# Nanobody design against a bacterial response regulatory domain-containing protein

Target sequence: MGTALVVEDSSTDMQIITSCLQQGGINVLVAHSGEEALAKISTQKPDVIILDIVLPGRSGFEVCRELKTAAETSNIPVVICSTKGGEMDKFWGMKQGADAYLAKPVDQNELVRTVKQLIRP

Starting nanobody (VHH): DVQLVESGGGLVQAGGSLRLSCAASGFTVRTNMMYWGRQAPGKGREWVSGILARSGETAYASSVKGRFTISRDNAKNTLYLQMNNLKPEDTALYYCAKVVLTPDSDPYSDDDDYWGQGTQVTVSS

Predicted starting complex, target first:
């Protein structure tokens, strides 16, 4: 059973994403900003991070780059999940090292499948 | 040493097809995010298509989506761009690139990326 850290400041989107993951048999940790996420990762490393682009303070792109360029977190898969669904935003997420990009509103089956594929060795 | 060598460009009539290749050395294509860009005469560089490391998930600029296909052959360490239904507007120097991701890199710039010398594609009307 894997653990996902969901980084999202919207309570509605947080509940949707966490419910989808929990129904898929995935344990969930939550954070409401990039700063909170980084603090939680330093104490308990998740198997995957679900990251919104639009966050208070640092953007999800900046958080993703920091995670992917730090030795202790660079191996943790990152899924960007955002209402910014254009191909340009997908490309920029890819350039930050994201392992997958899912548009909101999320499809439960797609989210769970993506997460399970990324946490497999 | 990182090297990227593009080939497959040429002159083609509108509606035609070309397949570009990018031979990579000094790194593994499968484990690096890569993309194709292009530069038309008198214009800036524009992003064309990218492919994610590991998963192979792809993205395309709106101007080429449905006509171009990015792919890779990990055994040959080579990136490809299949270009179909070519238009005069596709005339450009095409280059492949390897993303450089560092703590200091600008998330909205390709200035730190490696890219090759490019291969010219000319589409006649």
């Amino acid at each position: 059973m894997g653990t996902a850290l969901v980084v999202e400041d919207s309570s509605t989107d947080m509940q949707i994403i966490t419910s989808c993951l929990q129904q898929g048999g995935i344990n969930v940790l939550v954070a409401h900003s990039g700063e909170e996420a980084l603090a939680k990762i330093s104490t308990q490393k998740p198997d995957v991070i679900i990251l919104d682009i639009v966050l208070p303070g640092r953007s999800g792109f900046e958080v993703c780059r920091e995670l992917k360029t730090a030795a202790e977190t660079s191996n943790i898969p990152v899924v960007i999940c955002s209402t910014k669904g254009g191909e340009m935003d997908k490309f920029w997420g890819m350039k930050q090292g994201a392992d997958a990009y899912l548009a909101k509103p999320v499809d439960q089956n797609e989210l769970v499948r993506t997460v399970k594929q990324l946490i497999r060795p | 040493d990182v090297q990227l060598v593009e080939s497959g460009g040429g002159l083609v009539q509108a509606g035609g097809s070309l397949r570009l290749s990018c031979a990579a050395s000094g790194f593994t294509v499968r484990t690096n995010m890569m993309y194709w860009g292009r530069q038309a005469p008198g214009k800036g560089r524009e992003w064309v298509s990218g492919i994610l490391a590991r998963s192979g998930e792809t993205a395309y600029a709106s101007s080429v989506k449905g006509r171009f296909t990015i792919s890779r052959d990990n055994a040959k360490n080579t990136l490809y761009l299949q270009m179909n239904n070519l238009k005069p507007e596709d005339t450009a120097l095409y280059y492949c690139a390897k993303v450089v991701l560092t703590p200091d890199s600008d998330p909205y710039s390709d200035d730190d990326d490696y890219w090759g010398q490019g291969t010219q594609v000319t589409v006649s009307s």

The site centred on the target helix running through Glu87 to Gln96, flanked by Arg65 and Thr69 of another helix and a loop carrying Gly97 and Asp99. Binder Met33, Tyr35 and Trp47 surrounded target Phe91, CDR2 met target Lys90 and Met94, and CDR3 reached across target Lys95 to Arg65. Numbering is sequential along each chain and follows no antibody scheme. All structures were modelled, and every binding effect is a prediction drawn from them.

Trial 1. Predicted binding by the Tyr35Ile/Leu101Gln variant trailed that of the starting design. Binder Tyr35 had rested against target Phe91, and binder Leu101 against target Arg65, Thr69 and Gln96. The variant could not be placed reliably, so its contacts were unknown; losing either the ring or the nonpolar leucine may have mattered.

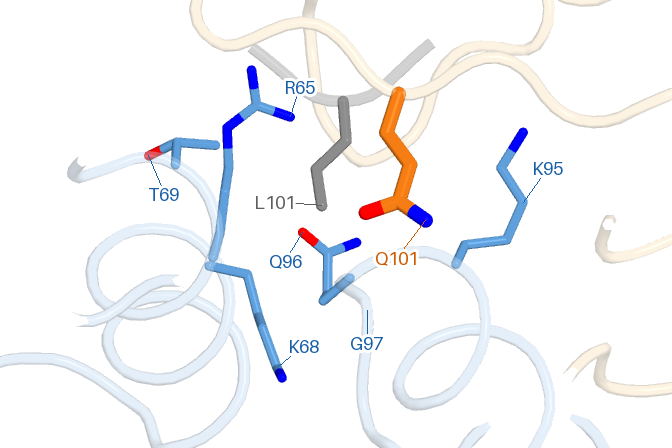
Leu101Gln near target Arg65, Thr69 and Gln96, with the old side chain gray, the new one orange and target residues blue. Throughout, dashed lines are the polar contacts of just the one model drawn; the description keeps to bonds found in a majority of the models.

Trial 2. The computed outcome for Met33Ile/Tyr108Asn, against the starting design, was a loss. Binder Met33 had touched target Phe91, Met94 and Lys95, while binder Tyr108 lay against target Phe61 and Trp92. No dependable model of the complex emerged, and neither substitution could be singled out.

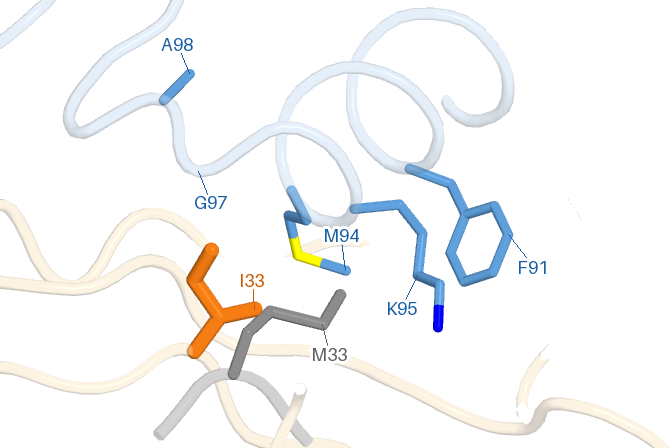
Met33Ile beside target Phe91, Met94 and Lys95.

Trial 3. Tyr35Phe/Leu101Phe weakened predicted binding, leaving the starting design as the current lead. It removed a hydroxyl beside target Phe91 and put a bulky ring where leucine had met target Arg65, Thr69 and Gln96. The variant's placement was uncertain, but hydrophobic character at both positions was apparently not enough.

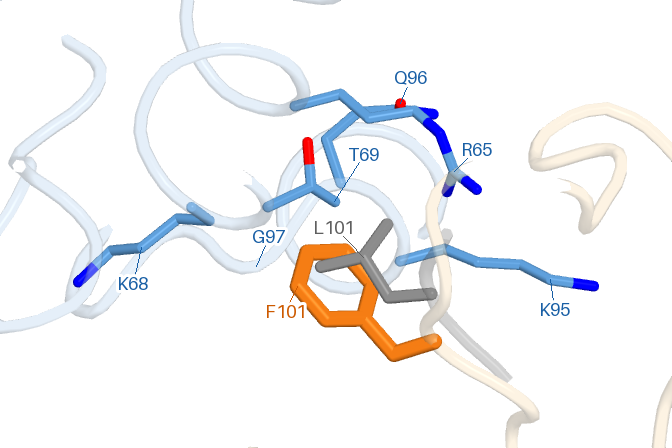
Leu101Phe near target Arg65, Thr69 and Gln96.

Trial 4. Thr28Ser/Leu52Thr was predicted to strengthen binding and became the current lead. Binder position 28, in CDR1, made no lasting contact before or after. In CDR2, Leu52 had touched only target Met94; threonine kept that contact, reached target Asp99 and hydrogen-bonded to its backbone. A small polar residue plausibly suited this loop, though the substitutions were not tested separately.

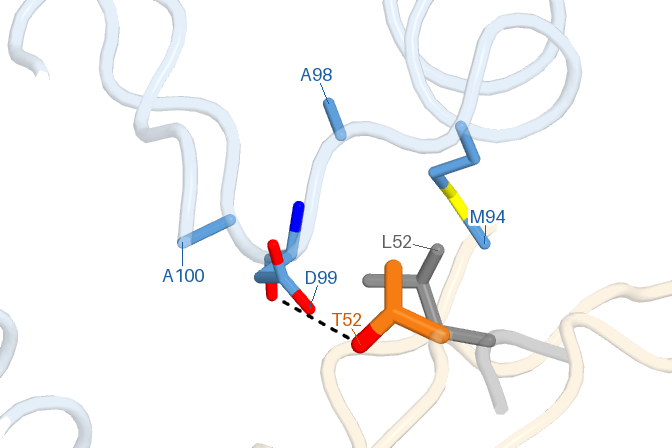
Leu52Thr beside target Met94 and Asp99.

Trial 5. The Thr52Ser/Ala53Lys variant was expected to bind more strongly than the current lead, and replaced it. Binder Ser52 held on to target Met94 but lost the Asp99 contacts. Where alanine had only grazed target Asp99, binder Lys53 lay against it and Gly97, bonding to the Gly97 backbone. These contacts may have outweighed the nearby positive charge of target Lys68, or the smaller serine may have helped.

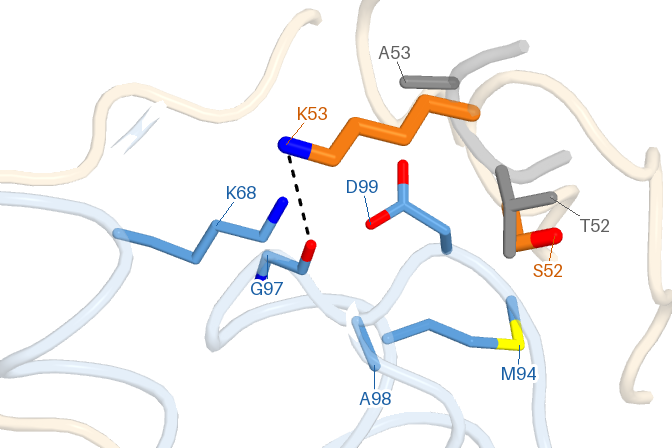
Thr52Ser/Ala53Lys among target Lys68, Met94, Gly97 and Asp99.

Trial 6. Modelled binding by the Val99Asn/Ser105Trp variant resembled that of the current lead, which was kept. In CDR3, Asn99 preserved valine's contact with target Lys95 and added hydrogen bonds to its side chain and backbone. Binder Trp105 only brushed target Arg65, to which serine had hydrogen-bonded. The two effects may have cancelled.

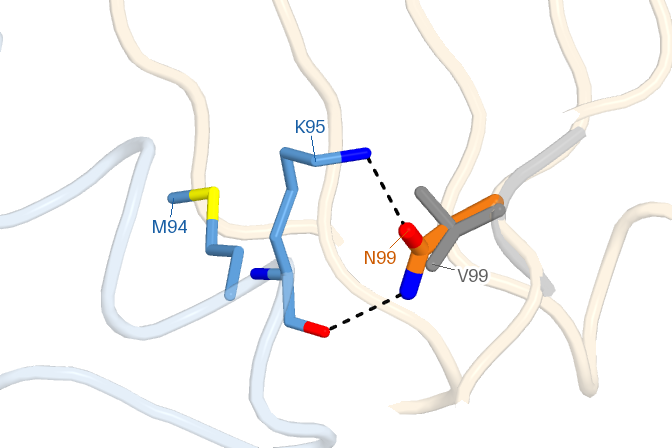
Val99Asn beside target Met94 and Lys95.

Trial 7. The predicted outcome for Met33Ser, relative to the current lead, was a wash, and methionine stayed. Serine gave up packing against target Phe91, Met94 and Lys95, scarcely reaching Met94. Elsewhere, binder Glu57 bonded to the backbone of target Tyr101 and binder Leu101 met target Lys68, perhaps compensating.

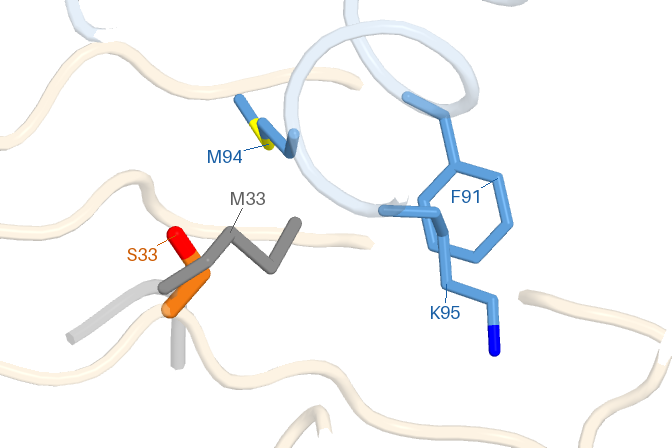
Met33Ser beside target Phe91, Met94 and Lys95.

Trial 8. Lys53Gly/Tyr108Asp had no appreciable effect on computed binding and was not kept. Glycine lost the contacts with target Gly97 and Asp99 but also removed a positive charge near target Lys68, possibly an even trade. Binder Asp108 still touched target Trp92, as tyrosine had, while binder Pro107 lost its backbone hydrogen bond to target Gln96.

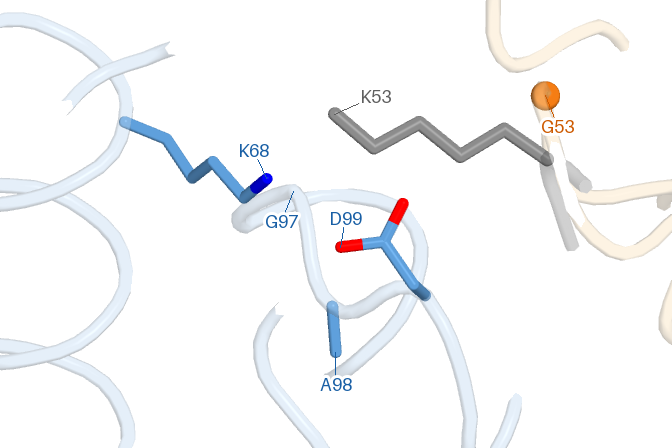
Lys53Gly near target Lys68, Gly97 and Asp99.

Trial 9. Ile51Tyr/Thr102Lys was predicted to leave binding about the same, so the current lead stood. Binder position 51 lost a marginal contact with target Met94, and binder Tyr108 gained one with target Phe61. Binder position 102 bonded to target Arg65 through its backbone in both designs, which probably made its side chain less important.

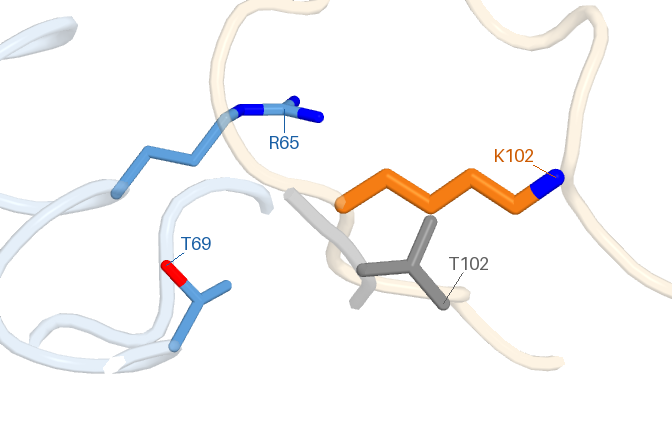
Thr102Lys near target Arg65 and Thr69.

Trial 10. The Lys53Ser variant was expected to show stronger binding than the current lead and was carried forward. Serine exchanged lysine's bond to the target Gly97 backbone for a hydrogen bond to target Asp99, and binder Arg54 settled against that aspartate too. A short hydroxyl donor likely suited the carboxylate. Relief of repulsion was a less certain explanation, because Arg54 now lay near target Lys68.

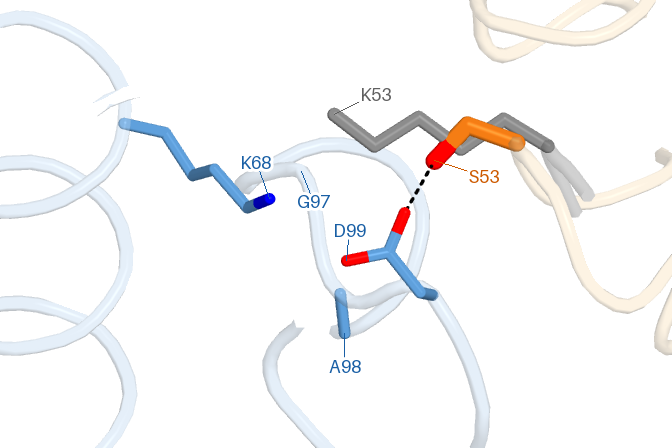
Lys53Ser near target Lys68, Gly97 and Asp99.

Trial 11. Predicted binding by the Ser52Phe/Asp112Tyr variant fell far behind that of the current lead. In that lead, binder Ser52 touched target Met94 and bonded to the target Asp99 backbone, while Asp112 in CDR3 had no stable contact. The variant could not be positioned with confidence. Phenylalanine lacks the hydroxyl and may have crowded the loop, although Asp112Tyr could also have contributed.

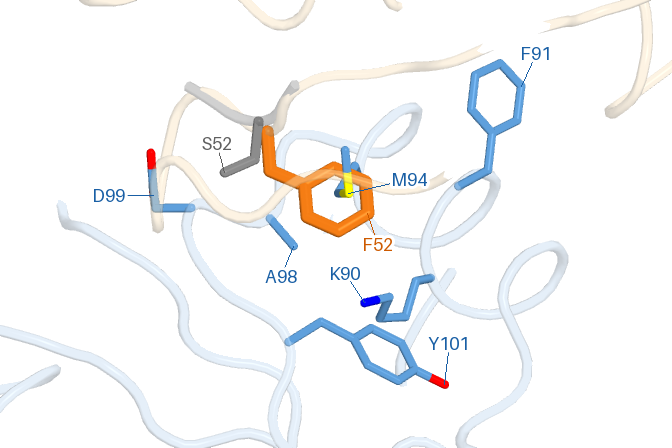
Ser52Phe laid onto the earlier design's pose, near target Phe91, Met94 and Asp99.

Trial 12. The computed outcome for Gly50Glu, against the current lead, was a large loss. Glycine had lightly touched target Phe91 and Met94. Glutamate pressed against Phe91, and new contacts formed elsewhere with target Glu87 and Phe61. However, binder Ser52 and Ser53 lost their hydrogen bonds to target Asp99, and Ser52 left Met94. A charged side chain on this nonpolar patch probably displaced CDR2.

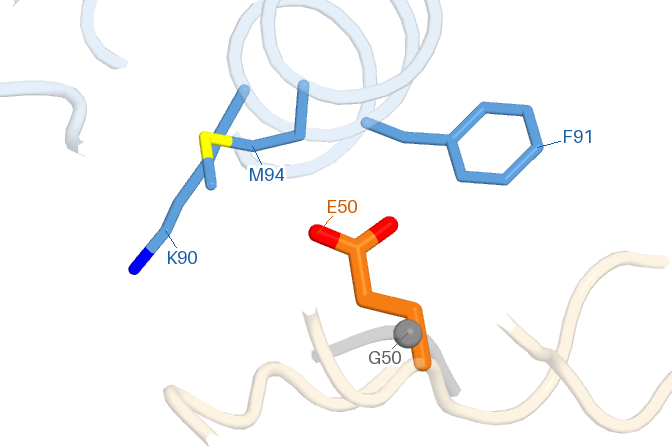
Gly50Glu beside target Lys90, Phe91 and Met94.

Trial 13. Arg30Lys/Thr58Asn sharply weakened modelled binding relative to the current lead. Binder position 30 had no persistent target contact with either residue, and position 58 kept its backbone hydrogen bond to target Lys90. Binder Arg54 lost its salt bridge to target Asp99, suggesting an indirect effect, but contacts at the substituted positions did not explain the drop.

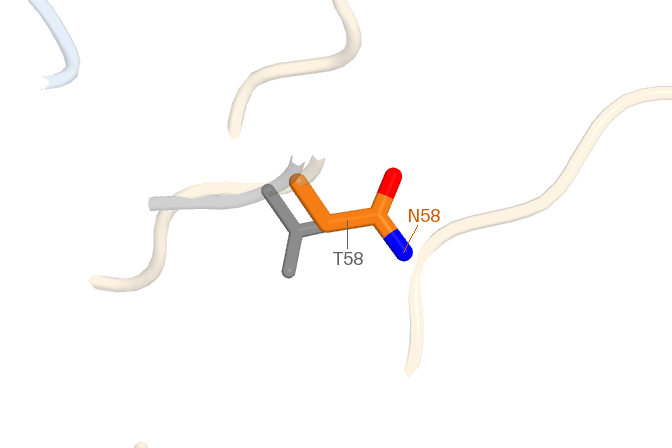
Thr58Asn, with no target residue close enough to be drawn.

Trial 14. Leu101Glu/Pro103Gln was predicted to weaken binding greatly, and the current lead remained. Binder Glu101 retained target Gln96 and bonded to the target Gly97 backbone, but lost leucine's contacts with Arg65 and Thr69. Binder Pro103 had also rested on Thr69, whereas glutamine only skimmed Arg65. Binder Arg54 lost its packing against target Asp99 as well. The new hydrogen bond seemingly could not replace the nonpolar packing.

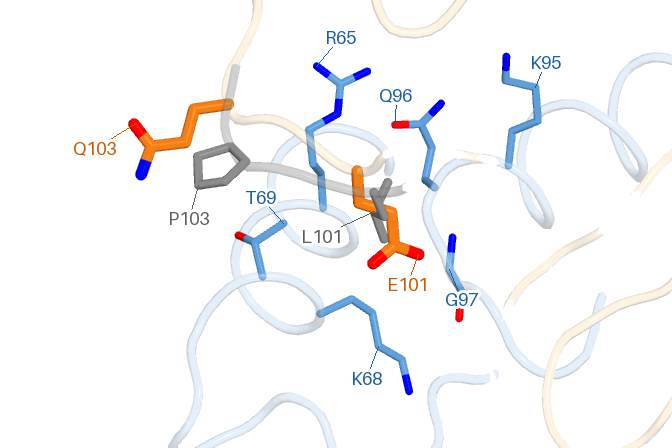
Leu101Glu/Pro103Gln near target Arg65, Thr69, Gln96 and Gly97.

Trial 15. The Gly50Leu/Ser53Thr variant was expected to bind far more weakly than the current lead. Leucine made fuller contact than glycine with target Phe91 and Met94, but threonine lost serine's hydrogen bond to target Asp99. Despite some new contacts elsewhere, binder Met33 came away from target Phe91 and Lys95, and binder Ser52 from target Met94. Even nonpolar bulk at position 50 may have dislodged its neighbours, though its effect was not isolated.

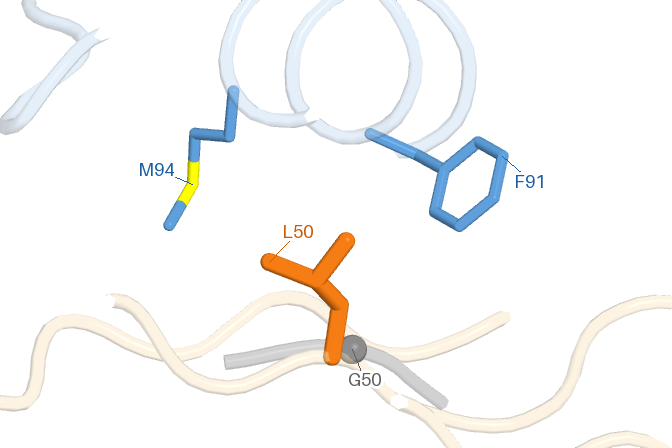
Gly50Leu beside target Phe91 and Met94.

Trial 16. Computed binding by the Ser55Phe/Ser105Gly variant trailed that of the current lead. Binder Phe55 spread over target Asp99, Ala100, Gln117 and Leu118, but serine's bond to the Asp99 backbone disappeared, as did the packing of binder Arg54 there. Binder position 105 lost its backbone bond to target Arg65, while binder Tyr108 reached target Phe61. The added packing apparently did not repay the lost hydrogen bonds.

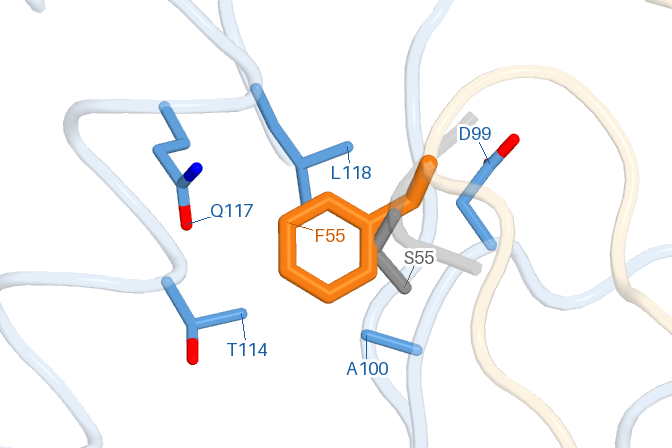
Ser55Phe near target Asp99, Ala100, Gln117 and Leu118.

The best design came from trial 10 and carried Thr28Ser/Leu52Ser/Ala53Ser relative to the start. Its predicted binding was far better than the starting design's, and its interface was modelled with confidence.

Final sequence: DVQLVESGGGLVQAGGSLRLSCAASGFSVRTNMMYWGRQAPGKGREWVSGISSRSGETAYASSVKGRFTISRDNAKNTLYLQMNNLKPEDTALYYCAKVVLTPDSDPYSDDDDYWGQGTQVTVSS

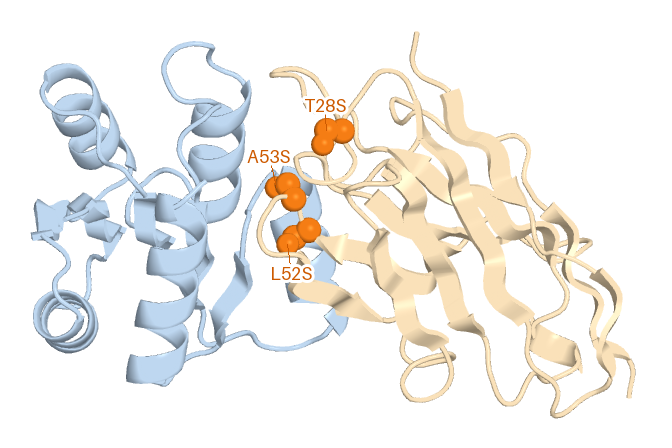
The final complex, with the target pale blue, the binder pale orange and side chains that differ from the start as orange spheres.

Against this target, the predictions favoured small hydroxyl side chains in CDR2. Binder Ser52, Ser53 and Ser55 all hydrogen-bonded to target Asp99, and binder Arg54 added a salt bridge, though only Ser53 was shown to help on its own. Glycine was preferred at binder position 50, probably because it let CDR2 lie close. Nonpolar Leu101 and Pro103 in CDR3 appeared to suit the surface around target Thr69.

The aromatic binder residues Tyr35 and Trp47 covered target Phe91. Binder Glu57, Lys65 and Asp113, never varied, paired with the opposite charges of target Lys90, Glu87 and Lys95, respectively. Binder position 33 tolerated serine, and positions 51 and 102 tolerated a joint change. The predictions argued against bulk at binder positions 50, 52 and 55, replacing Tyr35 or Leu101, and the seemingly mild Arg30Lys/Thr58Asn, although most of that evidence came from paired substitutions. They repeatedly disfavoured extra packing that came at the cost of hydrogen bonds to target Asp99.